# Changing a nanobody against a PqqD family protein

The target was a PqqD family protein from Nostocales: MNQVTSILNQKLSIPENVLAQELNGEIVILNMDSETYYSLNSVGSRIWQLLANSENVETAMQQLLQIYLVDETALLRDVTEFVKELSKEELLISYDSQELEEESLL

The starting nanobody, numbered sequentially along its chain, was: QVQLVESGGGLVQAGGSLRLSCAASGSTSTLLSMGWYRQAPGKERELVAAIDFIPDTTYYADSVKGRFTISRDNAKNTVYLQMNSLKPEDTAVYYCAALKSKLGLYYWGQGTQVTVSS

Here is the predicted structure of the unmutated complex.
Amino acid sequence: MNQVTSILNQKLSIPENVLAQELNGEIVILNMDSETYYSLNSVGSRIWQLLANSENVETAMQQLLQIYLVDETALLRDVTEFVKELSKEELLISYDSQELEEESLL
Amino acid sequence: QVQLVESGGGLVQAGGSLRLSCAASGSTSTLLSMGWYRQAPGKERELVAAIDFIPDTTYYADSVKGRFTISRDNAKNTVYLQMNSLKPEDTAVYYCAALKSKLGLYYWGQGTQVTVSS
Repeated sequence: MNQVTSILNQKLSIPENVLAQELNGEIVILNMDSETYYSLNSVGSRIWQLLANSENVETAMQQLLQIYLVDETALLRDVTEFVKELSKEELLISYDSQELEEESLL
Repeated sequence: QVQLVESGGGLVQAGGSLRLSCAASGSTSTLLSMGWYRQAPGKERELVAAIDFIPDTTYYADSVKGRFTISRDNAKNTVYLQMNSLKPEDTAVYYCAALKSKLGLYYWGQGTQVTVSS
């Protein structure tokens, strides 16, 4: 089983019930279903939007490595945990999102 | 899935004190920091004070240094903001925020009103 390879091929999107507004270089987020507010700082905002607007996670990673001077293995670990946290809060979904939705029971 | 509940707001005369509390619940073991922001009507939200959990470090806005103190009780997953020598310009809704991800994911409370009368 290769969890890293599986995430790289995922295409992610922002659910329609998630409202986002840019404010002072940050994004303020409301999940309308949970009525929970979040925000992302400028780095997290860029990563979230890039993940949602890229062909797949691998493409987003390639762009992030061009923007930031960071080790690829460290970036992949951090992005993987970020995707996991955002999916748990239903701020990202994949086209194979059925497995991620099962973890939302937490 | 972190929920933040603020308390302790209210009406106070200038020069007075208030203590705000923010209780965090849910999956809190991986929180990286907590803090307080405020927003007055028609103004932008601004940081007031924050505490990082590792390392245990505090930060304050210049406008509140020496007057406000942030602290935490790890056993209760609660942070406090002691506000002394309050001024009318401290009037705002105060929001608790918690950081859960190195990449900047914050959770927010519903806010508590602080009103300082002259």

Every structure and binding outcome here came from a prediction model, and none was measured.

## 1. L103V and Y106F

We begin with L103V and Y106F, both in the nanobody's CDR3, which together were predicted to bind worse than the starting design. Binder L103 had nestled against the target's helical residues I47, D78, V79 and F82, while binder Y106 lay against target S39 and hydrogen-bonded to it, backbone to backbone. The variant could not be placed reliably, so neither change could be singled out.

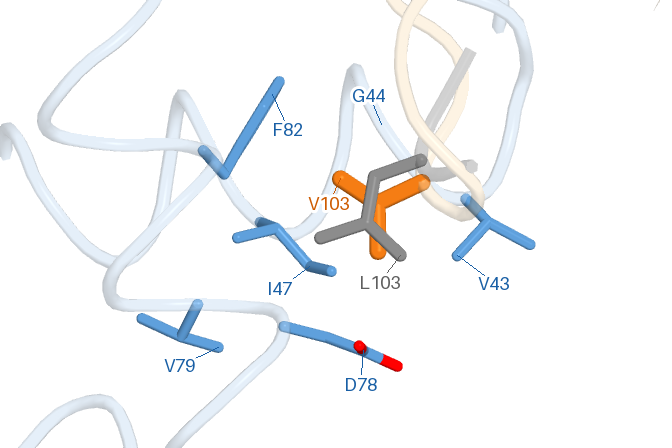
L103V near target I47, D78, V79 and F82, with the old side chain gray, the new one orange and target residues blue. In every panel, a dashed line is a polar contact in that particular model; the text follows the consensus of the predictions, so the two can differ.

## 2. L105V and Y106P

With L105V and Y106P, predicted affinity was lower. Binder L105 had rested on target Y38, L40 and L86, and the new binding mode was uncertain. Valine has less reach, and proline lacks a backbone NH for pairing with the strand at target S39, so either could have contributed.

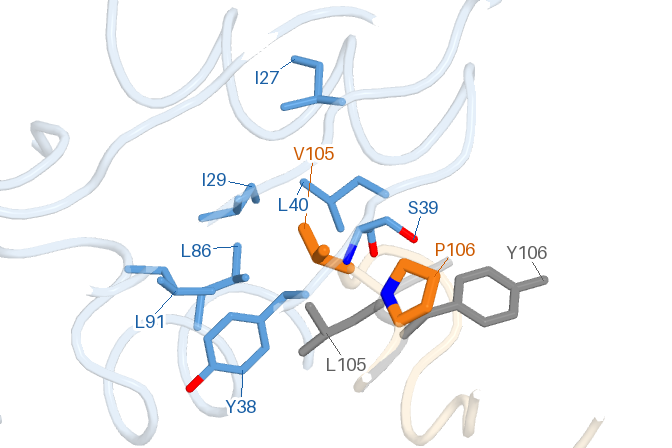
L105V and Y106P laid onto the earlier design's pose, near target Y38, S39, L40 and L86.

## 3. L103Q

L103Q was predicted to be neutral. Glutamine kept the backbone hydrogen bond to target G44 and still touched F82, though it let go of I47, D78 and V79. Apparently some of leucine's packing was dispensable. The starting design remained the current lead.

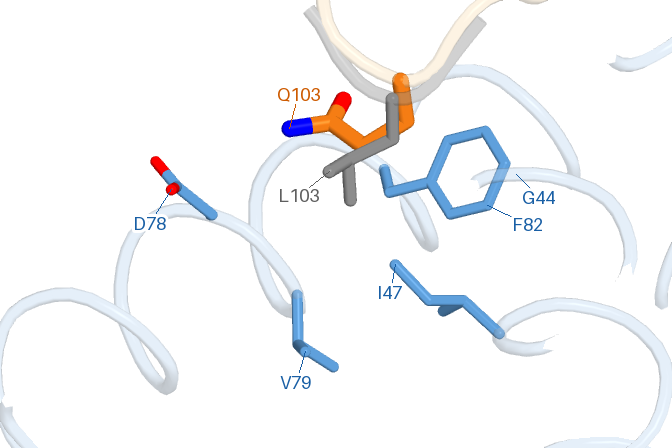
L103Q beside target G44, I47, D78, V79 and F82.

## 4. I54L and L99N

I54L in CDR2 and L99N in CDR3 left predicted affinity about the same, and were not kept. Neither position had lasting contact with the target, before or after. Binder K100 came near the similarly charged target K88, with no evident net cost.

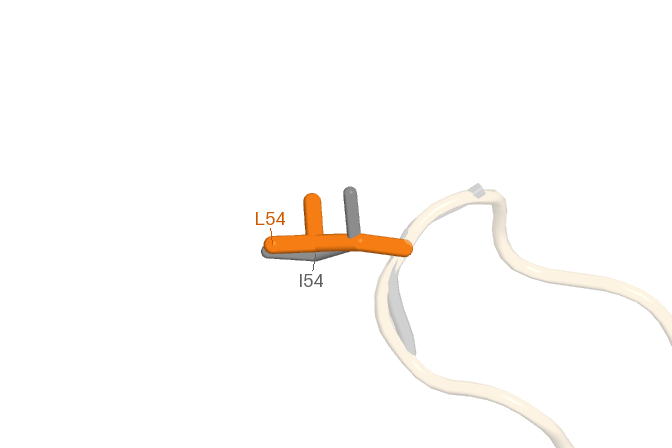
I54L, with no target residue close enough to draw.

## 5. G104K

G104K underperformed in silico. The binder's glycine had made a backbone hydrogen bond with N41 in a target loop, and the lysine variant found no dependable pose. Glycine needs little room and adopts unusual backbone angles, either of which may have mattered here.

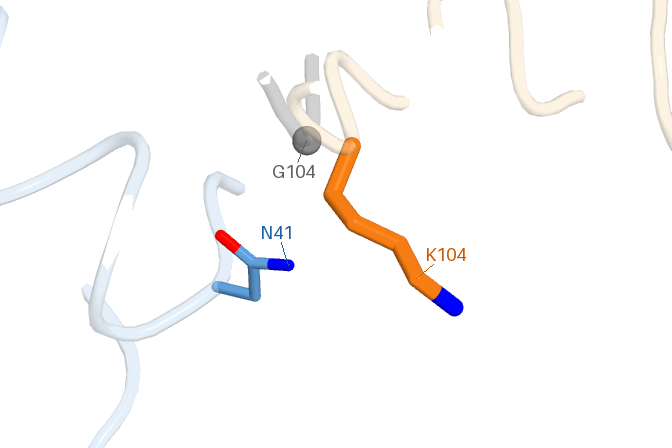
G104K beside target N41.

## 6. S101V and L103W

Together, S101V and L103W were predicted to be deleterious. Binder S101 had only grazed target F82, whereas L103 sat among the target's helices. Tryptophan may have been too bulky there, but with an unresolved pose and two changes, that remained a guess.

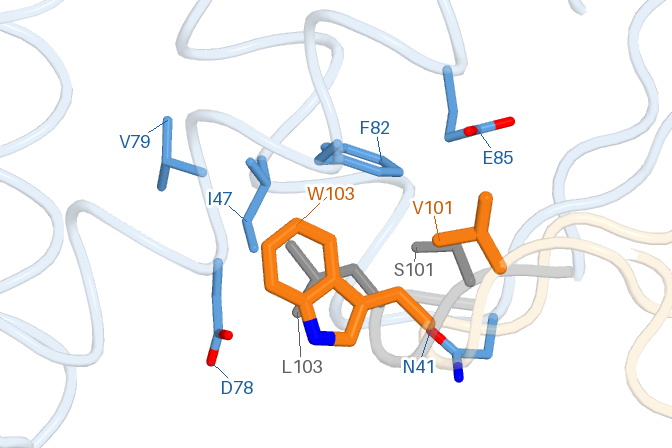
S101V and L103W near target I47, D78, V79, F82 and E85.

## 7. K100L

K100L, in CDR3, was predicted to bind far better, and it became the current lead. The lysine had formed a salt bridge with target E85, while leucine leaned on target E89 instead. Binder T30 gained a hydrogen bond to E85, and binder Y107 lost its hydrogen bond and packing with E89.

Why would giving up a salt bridge help? Exposed ion pairs often contribute little, because water competes for both charges. The benefit may have come from how the neighbors rearranged in this particular design, more than from leucine itself.

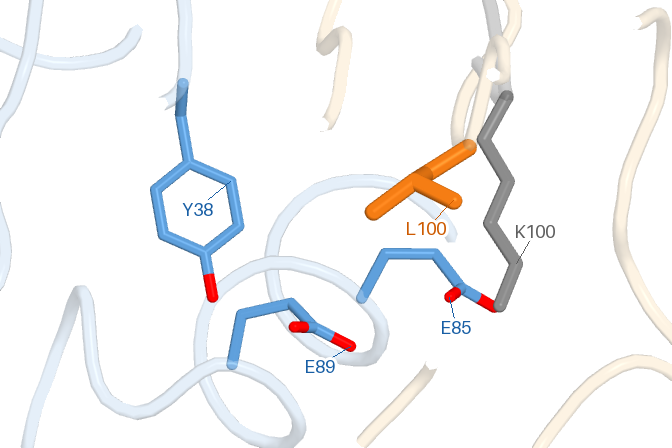
K100L near target Y38, E85 and E89.

## 8. L31I and M34V

The CDR1 pair L31I and M34V raised predicted affinity, and both were carried forward in the current lead. Neither position held a steady contact with the target in either design, so the contacts offered no explanation. An indirect effect on loop shape was possible.

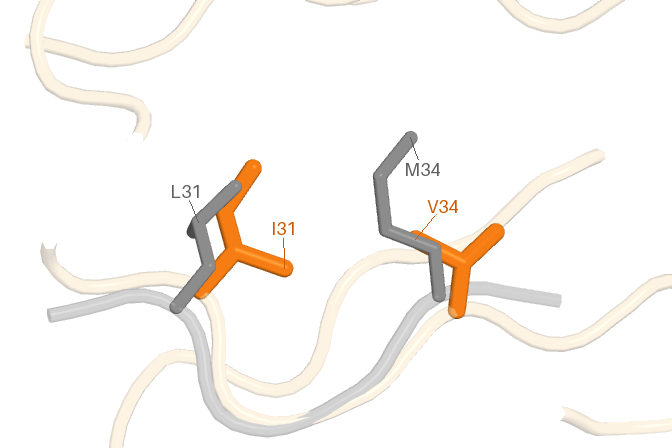
L31I and M34V, with no target residue close enough to draw.

## 9. L105F and Y107P

L105F with Y107P was predicted to bind much worse. Phenylalanine kept the leucine's contacts with target Y38, L40, E85 and L86 and extended to F82, E89 and L91. Proline stayed on target Y38 but lost T36. Elsewhere, binder L100 shifted from target E89 to E85, and binder K102 stopped packing against target D78.

Notice that wider contact at 105 did not ensure a better prediction. The ring may have displaced the loop, or proline may have strained it.

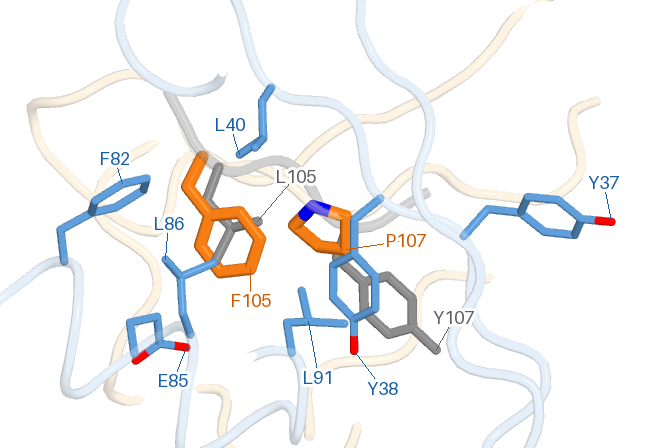
L105F and Y107P near target Y38, L40, F82, E85, L86 and L91.

## 10. L100R

Predicted affinity was far lower with L100R. Leucine had rested against target E89, and the arginine variant had no trustworthy placement. Target E85 and E89 might look inviting for a positive charge, but arginine's broad tip may have fitted poorly, with target K88 also nearby.

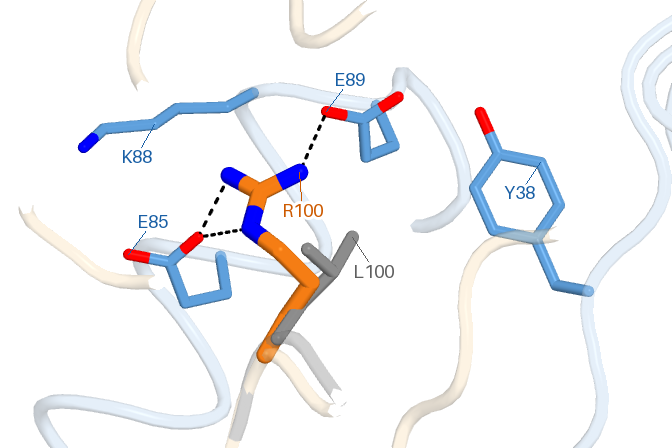
L100R near target Y38, E85, K88 and E89.

## 11. Y107V

Y107V outperformed the current lead in silico and took its place. Tyrosine had touched target T36 and Y38, while valine touched only Y38. Valine favors extended backbones, which plausibly suited a residue between binder Y106 and W108, both paired with the target's strand.

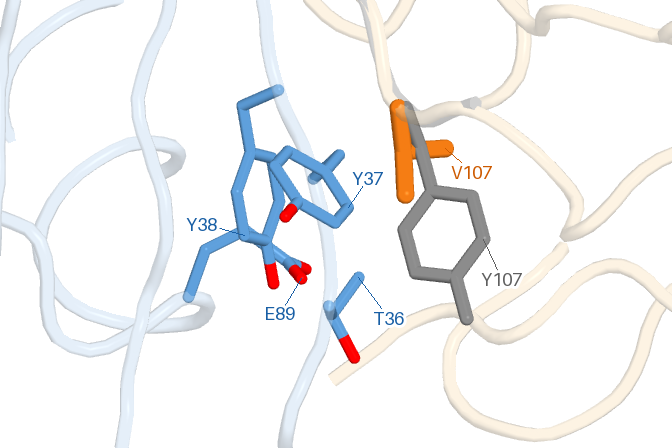
Y107V near target T36, Y37, Y38 and E89.

## 12. L100F and L105R

The combination of L100F and L105R was predicted to be strongly deleterious. The leucines had covered target E89 and the patch around Y38, L40 and L86, respectively, and the variant's position was left in doubt. Putting a charge into that largely nonpolar patch was a plausible cause, though the ring at 100 could have shared the blame.

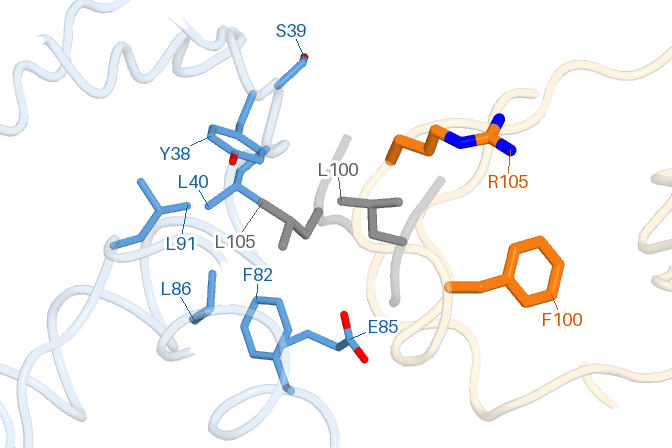
L100F and L105R near target Y38, L40, F82, E85 and L86.

## 13. D52N and V107Y

D52N in CDR2, combined with V107Y, underperformed badly in silico. Binder position 52 had no consistent target contact with either residue. The restored tyrosine again touched target T36 and Y38, while binder S101 lost its contact with target E85. The direction agreed with round 11, but D52N may have added to the drop.

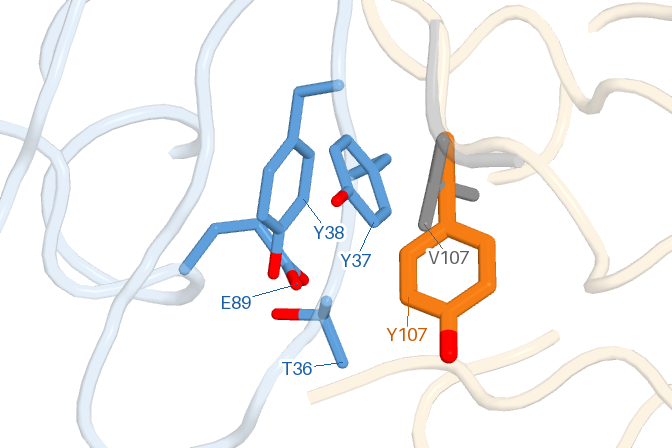
V107Y near target T36, Y37, Y38 and E89.

## 14. S101R and Y106I

For S101R and Y106I, predicted affinity fell sharply. Binder S101 had been lying against target E85, and Y106 had paired with the backbone of target S39. No convincing complex emerged, so crowding by arginine could not be separated from the loss of the aromatic ring.

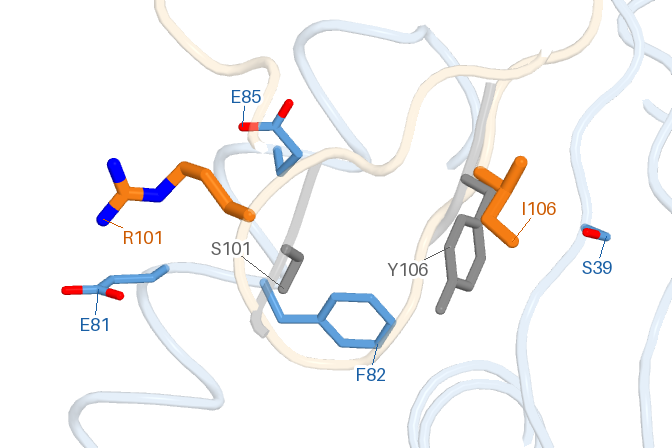
S101R and Y106I near target S39, E81, F82 and E85.

## 15. L105W and Y106H

L105W plus Y106H was predicted to bind far worse. Histidine preserved the backbone bond to target S39, and tryptophan, like phenylalanine earlier, spread onto target F82, E89 and L91. Binder S101 picked up F82, but binder T30 lost its hold on target E85, and binder Q1 lost its hydrogen bond to the E89 backbone. The large ring may have pushed these neighbors away, although histidine's role was not isolated.

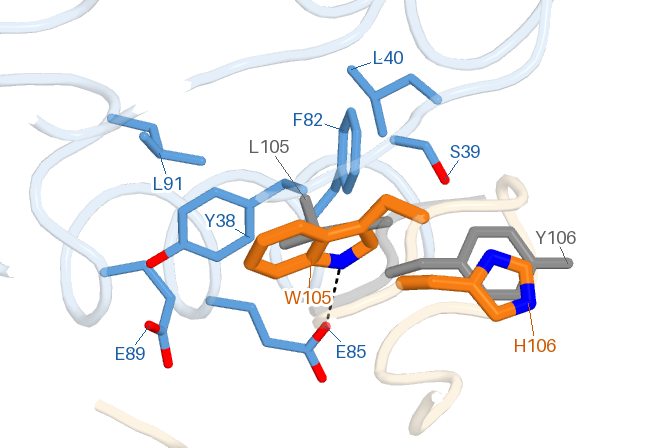
L105W and Y106H near target Y38, S39, L40, F82, E85 and E89.

## 16. L100K

Restoring lysine with L100K was predicted to be roughly neutral, and the current lead kept its leucine. The salt bridge to target E85 returned in place of packing on E89, and binder S101 lost contact with E85. Compare this with round 7: leucine's large predicted advantage had vanished, suggesting that it depended on the surrounding sequence, which now differed at 31, 34 and 107.

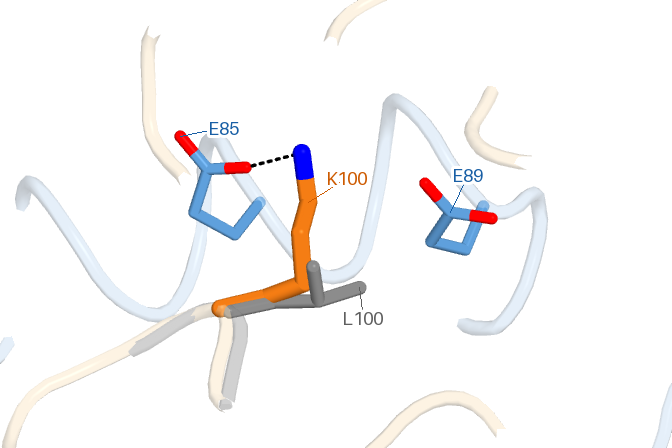
L100K beside target E85 and E89.

## 17. L105T

L105T lowered predicted affinity by a wide margin. Threonine reached only target L40, giving up Y38, E85 and L86, and binder S101 also came off E85. This change stood alone, making it the clearest evidence on position 105. A short, polar side chain probably could not span the nonpolar surface between the target's strand and helix.

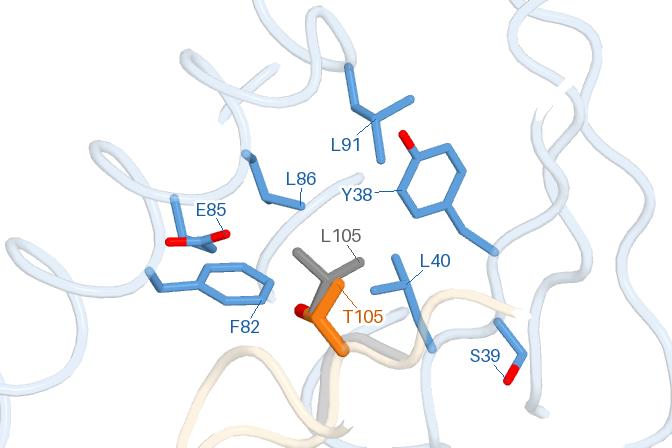
L105T near target Y38, L40, E85 and L86.

## What the predictions favored

The best design came from round 11 and carried L31I, M34V, K100L and Y107V. It had a confidently modelled interface and was predicted to bind far better than the start.

Its sequence was: QVQLVESGGGLVQAGGSLRLSCAASGSTSTILSVGWYRQAPGKERELVAAIDFIPDTTYYADSVKGRFTISRDNAKNTVYLQMNSLKPEDTAVYYCAALLSKLGLYVWGQGTQVTVSS

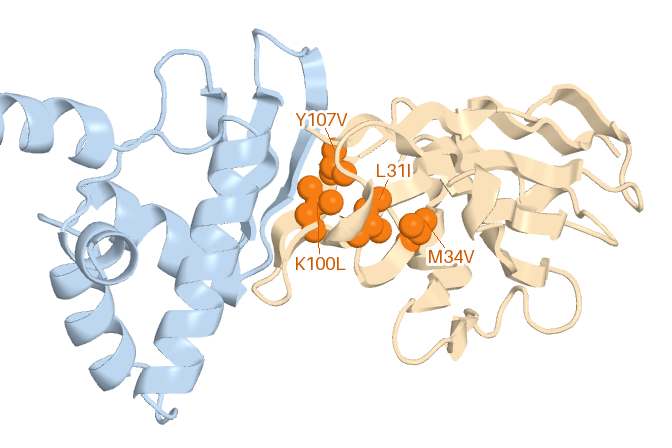
The final complex, with the target pale blue, the binder pale orange and the side chains that differ from the start as orange spheres.

So what did this target want? The predictions favored a backbone running along its strand and onward, with binder W108, Y106, G104 and L103 hydrogen-bonded to target Y37, S39, N41 and G44, respectively. They favored glycine at 104, leucine at 105 against target Y38, L40 and L86, and compact valine at 107 against Y38. At 103, leucine or glutamine served against target F82.

Along the target's helix, binder K102 formed a salt bridge with D78, T30 and S101 met E85, and Q1, V2 and L100 met E89. Position 100 accepted leucine or, in the final background, lysine. Away from the interface, I31 and V34 were favored as a pair.

The clearest things to avoid were arginine at 100, lysine at 104 and threonine at 105. Other replacements at 105, including large rings, and all those at 101 and 106 also fared poorly in the predictions, as did valine or tryptophan at 103 and proline at 107, but each was tested only alongside another change.